The target is a STAS domain-containing protein from Corallococcus. The site considered here lies mostly in its C-terminal half, where helices, strands and connecting loops meet. The binder is a nanobody of 119 residues.

Target sequence: MEPSSATVRTLTPTESELAGAGVPLLLADAQRAFSAGVTTLLLDLRRVSRLDARAADTLVRLARRAPGHVRLVLLSPAPSARFILQALRLKEIFEIHEDAAEVLRAAS

Starting nanobody sequence: QVQLVESGGGLVQPGGSLRLSCAASGSGFSIRFMGWYRQAPGEQRESVASMREFGFPYYADSVKGRFTISRDNAKNTVALQMNSLKPEDTAVYYCHAHINSGGVYRNYWGQGTQVTVSS

Co-folded model of the target and the binder:
């Protein structure tokens, strides 16, 4: 069985887009991706050095806008930040992967 | 492992109704989202309706207002109430679930159930 056209949109948010003045820009970019019909929204956090409760709130707000068939994926930051992802229960909302190749394997 | 079991398809006249049901059986997993896809002969499979644990259901434009998806998280089931059926709704309908088991994410598909809308 082959899925219909799989479309991945990758966003690489800055710390300001996650927890500061840039939040409206990130949410708008996500909304444009959803409106364009993507099947996967991938947020590349590999260069993000800090994740706090404000960033988690932003990610939850983003997830609440996603159509119910869209995969929500984070590319994980450094291992120390992975504890924060679990402590804030983001693993219950997002798939967490280390690189894009893992995302393709998870699709099958 | 996880198995998806669909039921409720069949033959119905235009304007009629059908209710599809799907249950995910097994243990040791969490369901990220569940829903329904359909495929008519010669066409690509398309998403019809889907739900995750939170947020609003998704519906394809062609079924909005006629189909209603509902989910029972305690029983890992999803249902699709299909009203005002049209001949163009004729297709094999597949239950779909995106499931996390031990940190591994996989897509599971049911075997499909035929829905035929014809006079």
């Amino acid at each position: 069985m082959e899925p219909s056209s799989a479309t991945v949109r990758t966003l690489t948010p800055t710390e300001s887009e996650l927890a500061g003045a840039g939040v409206p820009l990130l949410l708008a970019d996500a909304q444009r991706a959803f409106s364009a019909g993507v099947t996967t929204l991938l947020l590349d956090l590999r260069r993000v050095s800090r994740l706090d409760a404000r960033a988690a709130d932003t990610l939850v707000r983003l997830a609440r806008r996603a159509p119910g068939h869209v995969r929500l994926v984070l590319l994980s930051p450094a291992p120390s930040a992975r504890f924060i992802l679990q402590a804030l229960r983001l693993k219950e909302i997002f798939e967490i992967h280390e690189d894009a190749a893992e995302v393709l394997r998870a699709a099958s | 492992q996880v198995q998806l079991v669909e039921s409720g398809g069949g033959l119905v006249q235009p304007g009629g109704s059908l209710r599809l049901s799907c249950a995910a059986s097994g243990s040791g997993f969490s369901i990220r989202f569940m829903g329904w896809y359909r495929q008519a002969p010669g066409e690509q499979r398309e998403s019809v309706a889907s739900m995750r644990e939170f947020g609003f259901p998704y519906y394809a434009d062609s079924v909005k207002g006629r189909f209603t998806i509902s989910r029972d998280n305690a029983k890992n089931t999803v249902a699709l109430q299909m009203n005002s059926l049209k001949p163009e709704d004729t297709a094999v309908y597949y239950c779909h679930a995106h499931i996390n088991s031990g940190g591994v994410y996989r897509n599971y598909w049911g075997q499909g159930t035929q829905v035929t809308v014809s006079s």

Residues are numbered sequentially along each chain, not by an antibody scheme. All structures and binding effects here are model predictions, and experiments might show something different. Each variant is built on the baseline, the best design so far, and compared with it. The first baseline is the starting nanobody, which has no reliably modelled position on the target.

## Variant 1: position 58

The first substitution is tyrosine 58 to glutamine, in the binder's CDR2, where no contacts can yet be assigned. Predicted affinity decreases, and the baseline stays. Trading the aromatic ring for a flexible amide leaves the binding mode undefined.

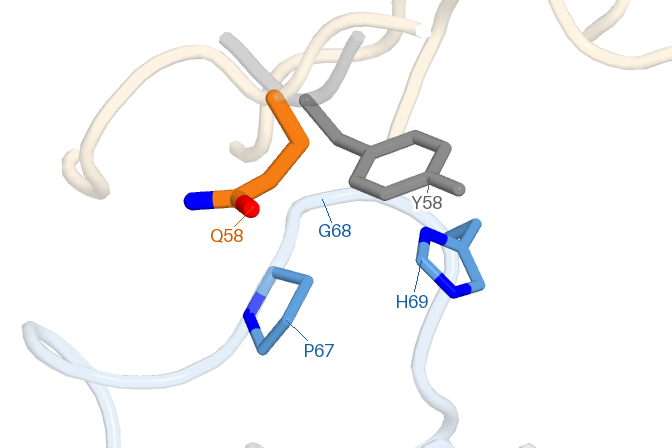
Tyrosine 58 to glutamine, with the old side chain in gray, the new one in orange, and target Pro67, Gly68 and His69 in blue. These views use one predicted model apiece and draw its polar contacts as dashes; the text counts only contacts that most of the models share.

## Variant 2: positions 33 and 52

Phenylalanine 33 to tyrosine adds a hydroxyl in CDR1, while arginine 52 to lysine keeps a positive charge in CDR2. Neither original residue has known partners. The pair is predicted to be harmful and is dropped. With no settled pose, neither substitution can be singled out.

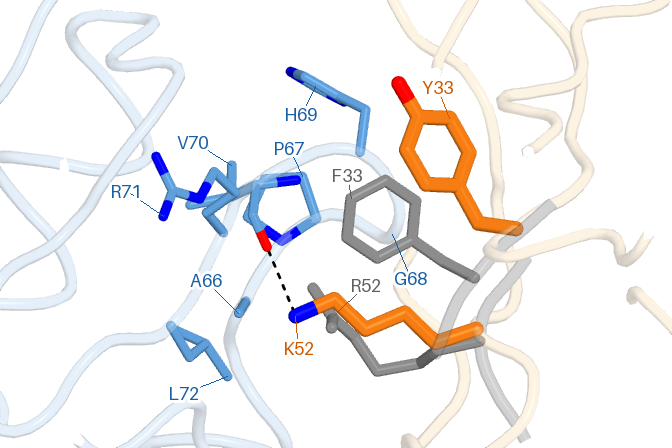
Arginine 52 to lysine and phenylalanine 33 to tyrosine, with target residues Ala66 through Leu72.

## Variant 3: position 107

In CDR3, asparagine 107 to glutamine lengthens an amide side chain whose contacts are undetermined. Predicted affinity falls, so asparagine remains. The variant's placement is too uncertain to suggest why.

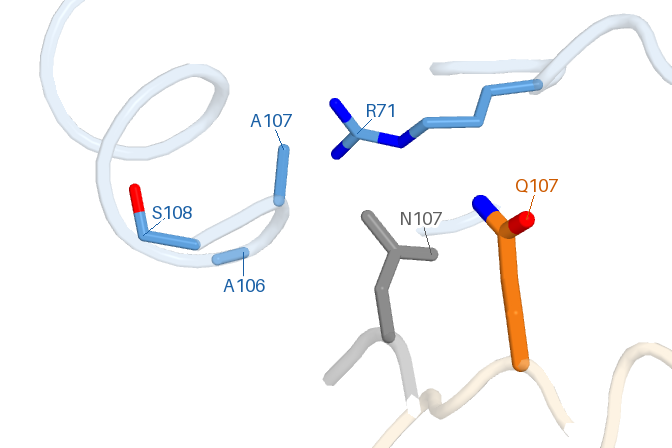
Asparagine 107 to glutamine, with target Arg71, Ala106, Ala107 and Ser108.

## Variant 4: positions 50 and 105

Serine 50 to asparagine enlarges a polar CDR2 residue, and tyrosine 105 to leucine removes a ring from CDR3. Their earlier contacts are unknown. Together they lower predicted affinity, and both are discarded. The nanobody still finds no dependable orientation.

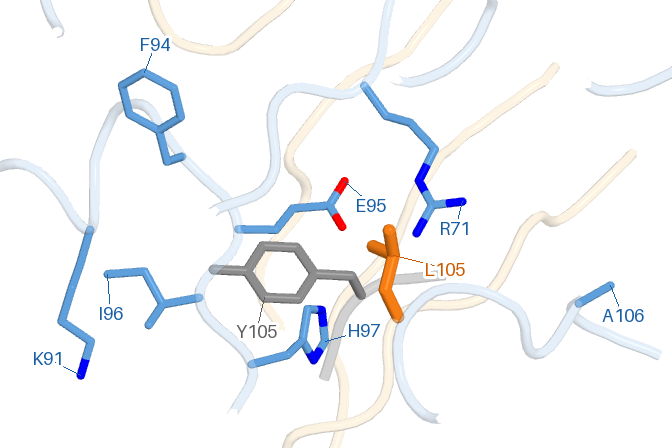
Tyrosine 105 to leucine, with target residues including Phe94, Glu95, Ile96 and His97.

## Variant 5: position 33

Phenylalanine 33 to histidine puts a smaller, more polar ring in CDR1, at a position with no established partners. This is predicted to be harmful, and phenylalanine stays. Lost hydrophobic surface could matter, but there is no trustworthy interface to check.

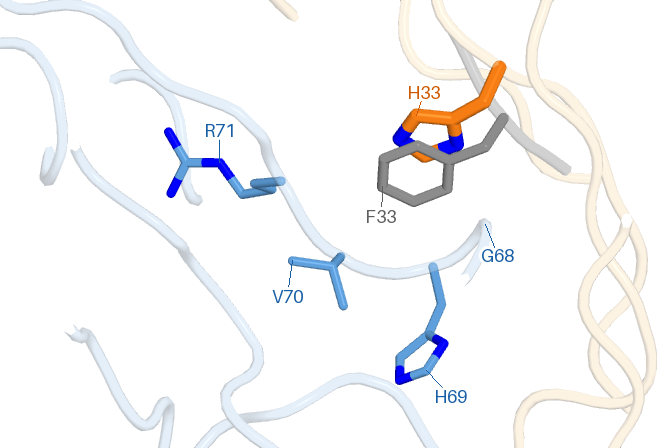
Phenylalanine 33 to histidine, with target Gly68, His69, Val70 and Arg71.

## Variant 6: position 98

Histidine 98 to glutamine replaces a CDR3 ring, so far without defined contacts, with a neutral amide. Predicted affinity declines and the baseline is unchanged. The complex remains unresolved, leaving the cause open.

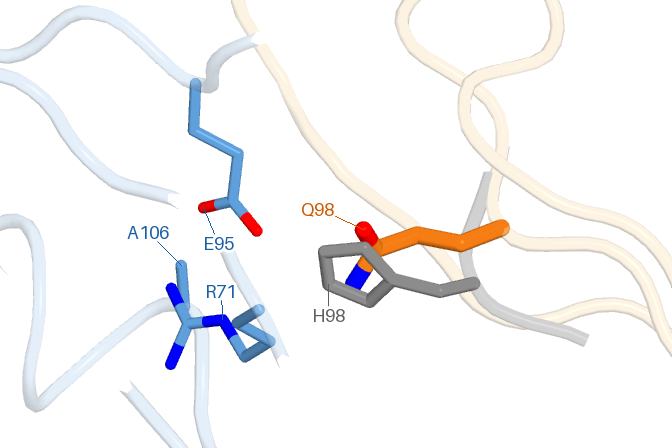
Histidine 98 to glutamine, with target Arg71, Glu95 and Ala106.

## Variant 7: position 55

Glycine 55 to asparagine adds a side chain in CDR2, where the glycine's surroundings are uncertain. The prediction marks it as harmful, so it is not kept. The loop may need glycine's backbone freedom, though no reliable pose emerges to support this.

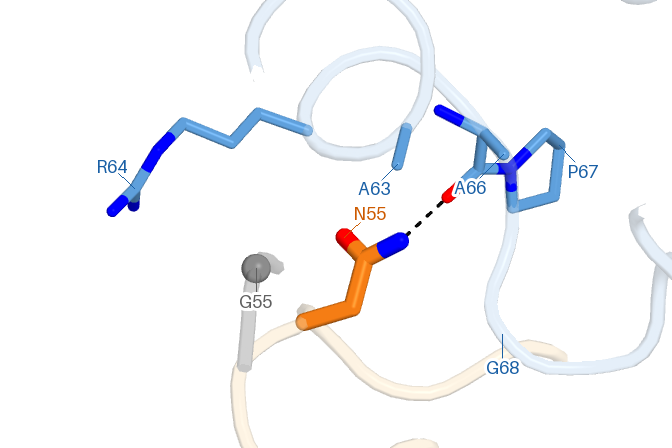
Glycine 55 to asparagine, with target Ala63, Arg64, Ala66, Pro67 and Gly68.

## Variant 8: position 32

Arginine 32 to glutamate reverses the charge of a CDR1 residue with no assigned partners. Predicted affinity decreases, and arginine is retained. The opposite charge does not settle the nanobody onto the target.

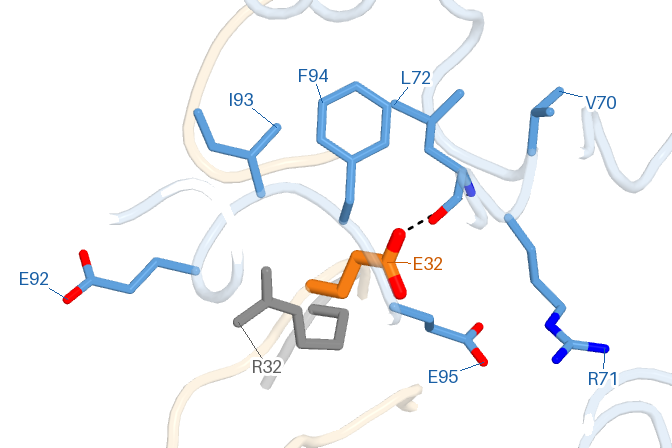
Arginine 32 to glutamate, with target residues including Glu92, Ile93, Phe94 and Glu95.

## Variant 9: position 50

Serine 50 to threonine keeps a CDR2 hydroxyl and adds a methyl group. What the serine touches is not established. Even this small substitution is predicted to be harmful, and the baseline holds. No credible contacts appear to explain it.

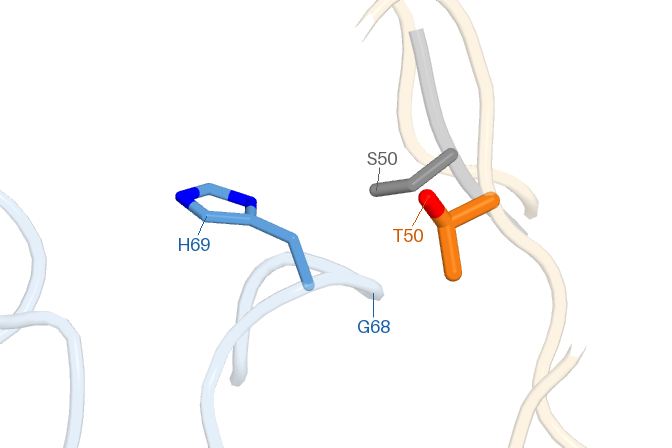
Serine 50 to threonine, with target Gly68 and His69.

## Variant 10: position 54

Phenylalanine 54 to leucine swaps a flat ring in CDR2, again without known contacts, for a smaller, branched side chain. Predicted affinity increases, and this variant becomes the baseline.

The nanobody now has a well-defined pose, with Leu54 resting against target Arg64 and Ile93. Both are helical residues, and the isoleucine and the arginine's hydrocarbon stem offer a nonpolar surface. Leucine probably fits that surface more easily than the wider ring.

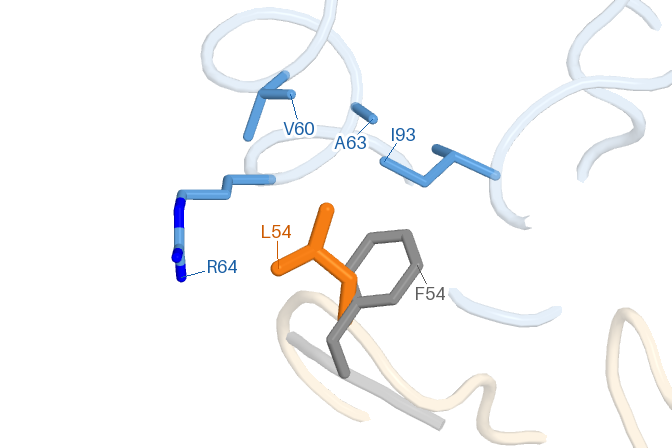
Phenylalanine 54 to leucine, with target Val60, Ala63, Arg64 and Ile93.

## Variant 11: position 107

Asparagine 107 to glutamine is now made on the Leu54 baseline, where this CDR3 asparagine hydrogen-bonds to the target's terminal Ser108. The modelled interface deteriorates sharply, and the substitution is rejected.

The pose is no longer reliable. An extra methylene may carry the amide past its partner. Glutamine fares worse in both backgrounds, which suggests that length matters here.

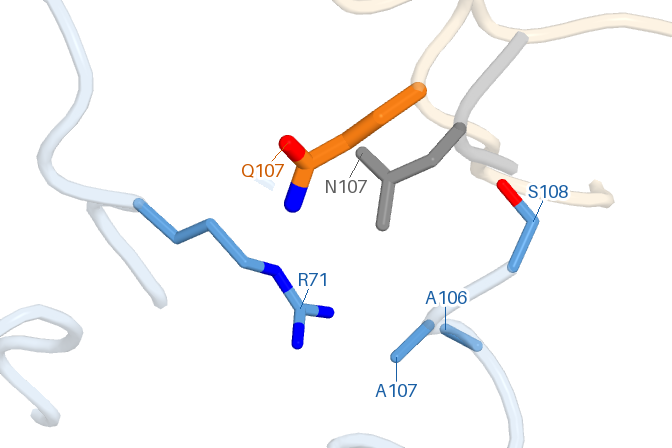
Asparagine 107 to glutamine, with target Arg71, Ala106, Ala107 and Ser108.

## Variant 12: position 32

The next substitution is arginine 32 to leucine. In the baseline, this CDR1 arginine hydrogen-bonds to the backbone of target Lys91 and Glu92 and lies against Glu92. Predicted affinity rises by a large margin, and Leu32 joins Leu54 in the new baseline.

Leucine gives up the hydrogen bonds, keeps the contact with Glu92 and adds one with target Ile93. A compact nonpolar group may cover this helical patch without the cost of partly burying a charge. That reading also fits the earlier result with glutamate.

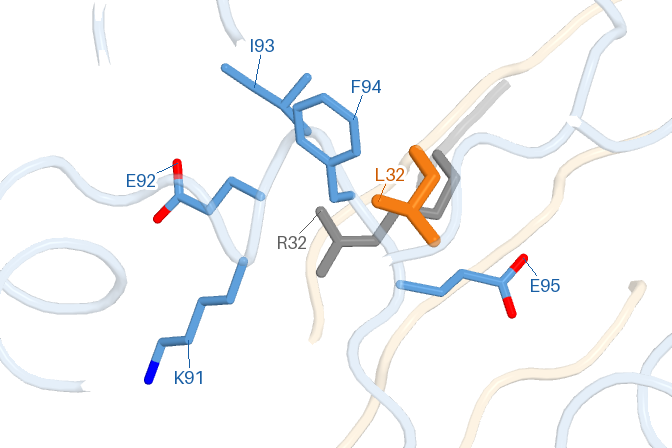
Arginine 32 to leucine, with target residues Lys91 through Glu95.

## Variant 13: positions 32 and 55

Leucine 32 to lysine is combined with glycine 55 to tryptophan. The CDR1 leucine sits against target Glu92 and Ile93, while the CDR2 glycine only grazes target Arg64. The combination is predicted to be very harmful, and neither substitution is kept.

The defined binding mode disappears. Lysine returns a charge to the Ile93 patch, and tryptophan adds great bulk to the loop, so either or both could be responsible.

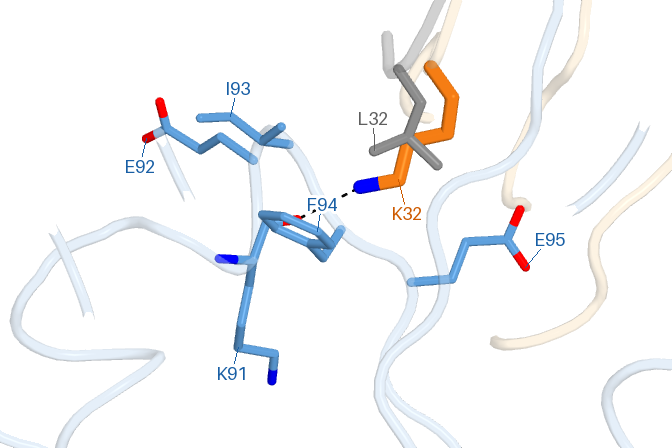
Leucine 32 to lysine, with target residues Lys91 through Glu95.

## Variant 14: position 55

Glycine 55 to leucine is made alone, at the CDR2 position that just brushes target Arg64. The modelled interface deteriorates, so glycine stays.

Leu55 does contact target Ala63 and Arg64, and binder Ser50 gains a hydrogen bond to the backbone of target His69. However, binder Leu32 loses both Glu92 and Ile93, and binder Leu54 loses Arg64. The added side chain seems to shift the nanobody, gaining local contacts at the expense of more useful ones. Every variant that replaces this glycine has fared worse, consistent with a need for a small or flexible residue.

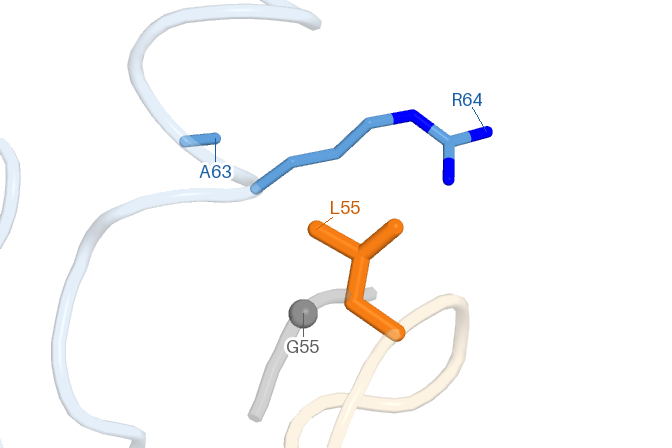
Glycine 55 to leucine, with target Ala63 and Arg64.

## Variant 15: positions 33 and 105

Phenylalanine 33 to tyrosine is paired with tyrosine 105 to histidine. In CDR1, Phe33 lies along target Gly68, His69, Val70 and Arg71. In CDR3, Tyr105 rests on target Glu95 and His97 and hydrogen-bonds to the backbone of Ile96. Predicted affinity drops steeply, and the baseline stands.

The model can no longer place the nanobody with confidence. The new hydroxyl at 33 might crowd a close fit, and histidine at 105 might be too short to reproduce tyrosine's contacts along the strand. This variant cannot separate the two effects.

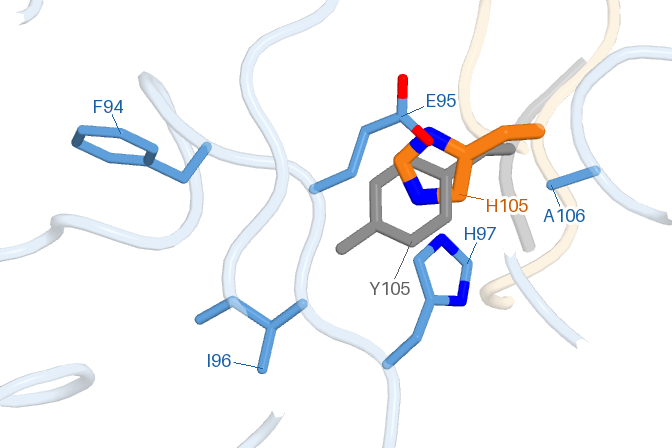
Tyrosine 105 to histidine, with target Phe94, Glu95, Ile96, His97 and Ala106.

## Variant 16: positions 56 and 58

Two CDR2 rings change: phenylalanine 56 to proline and tyrosine 58 to phenylalanine. Phe56 makes only glancing contact with target Arg64, Ala66 and Gly68, while Tyr58 lies against target Pro67 and His69. The modelled interface improves, and both substitutions enter the baseline.

Pro56 sits against Ala66 and forms a backbone-to-backbone hydrogen bond with Gly68, necessarily through its carbonyl, since proline has no amide hydrogen. Phe58 keeps only the His69 contact, and binder Arg52 loses a hydrogen bond to the backbone of Pro67. Proline may hold CDR2 in a shape that matches the target loop, though the gain can be credited only to the pair.

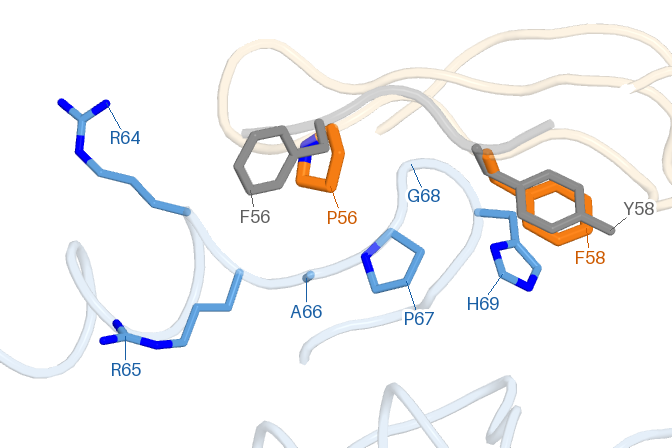
Phenylalanine 56 to proline and tyrosine 58 to phenylalanine, with target residues Arg64 through His69.

## Variant 17: positions 57 and 98

Proline 57 to valine in CDR2 accompanies histidine 98 to arginine in CDR3. Pro57 scarcely reaches target Gly68, while His98 touches and hydrogen-bonds to target Glu95. The pair is predicted to be helpful and is carried forward.

Val57 remains as marginal as the proline. Arg98 forms a salt bridge with Glu95, hydrogen-bonds to the backbone of target Ala106 and lies against target Arg71, despite their like charges. Elsewhere, binder Ser30 gains contact with target Glu92, binder Phe33 gains contact with target Gly68 and Val70, and binder Leu32 loses Ile93.

Arginine's reach and charge plausibly outweigh the repulsion, offering something the neutral glutamine tried earlier could not. Valine may also contribute by changing the loop's shape, so neither substitution gets sole credit.

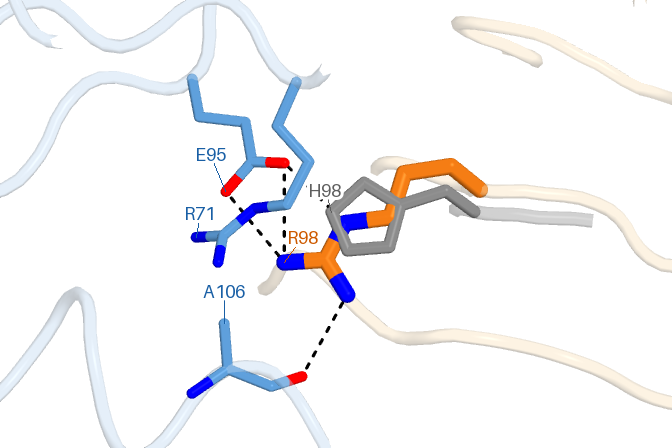
Histidine 98 to arginine, with target Arg71, Glu95 and Ala106.

## The overall best design

Variant 17 is the best design, carrying Leu32, Leu54, Pro56, Val57, Phe58 and Arg98. Its predicted affinity is far higher than that of the starting nanobody, and its interface is modelled with confidence.

Final nanobody sequence: QVQLVESGGGLVQPGGSLRLSCAASGSGFSILFMGWYRQAPGEQRESVASMRELGPVFYADSVKGRFTISRDNAKNTVALQMNSLKPEDTAVYYCHARINSGGVYRNYWGQGTQVTVSS

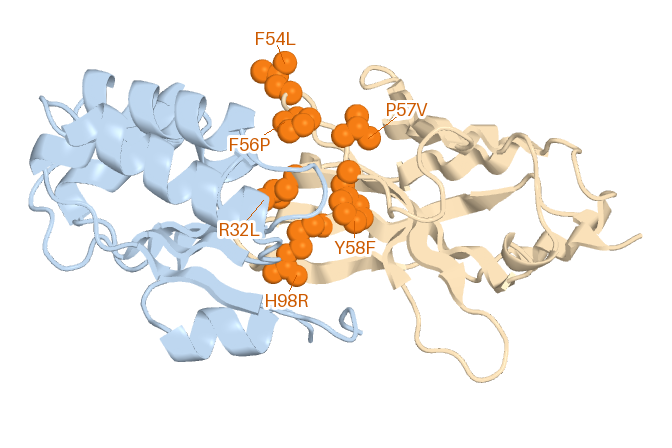
The final complex, with the target in pale blue, the binder in pale orange and side chains that differ from the start as orange spheres.

## What this target wants

The predictions favor a binder that follows the target's loop and strand from Ala66 to Leu72. Binder Phe33 and Phe58 supply nonpolar rings around target His69. Binder Ser50 and Pro56 hydrogen-bond to the backbone of target Gly68, and binder Arg52 to that of target Val70. On the neighboring strand, target Glu95 to His97 suits a long positive side chain at binder position 98 and a tyrosine at 105. Framework residues Tyr37, Gln44 and Arg45 also meet the target's N-terminus, although their contribution is untested.

Near the target's helical Arg64, Glu92 and Ile93, the predictions favor medium-sized nonpolar side chains. Leucines at binder positions 54 and 32 each help as single substitutions. Leu32 is not among the final model's main contacts, however, so its early packing may not be the whole explanation.

The predictions argue against a charge at binder position 32, a side chain at 55 and a longer amide at 107. They also discourage more polar rings at 33 and smaller residues at 105, though that evidence comes from paired substitutions or uncertain poses. A new contact is favored only when the rest of the modelled interface can accommodate it.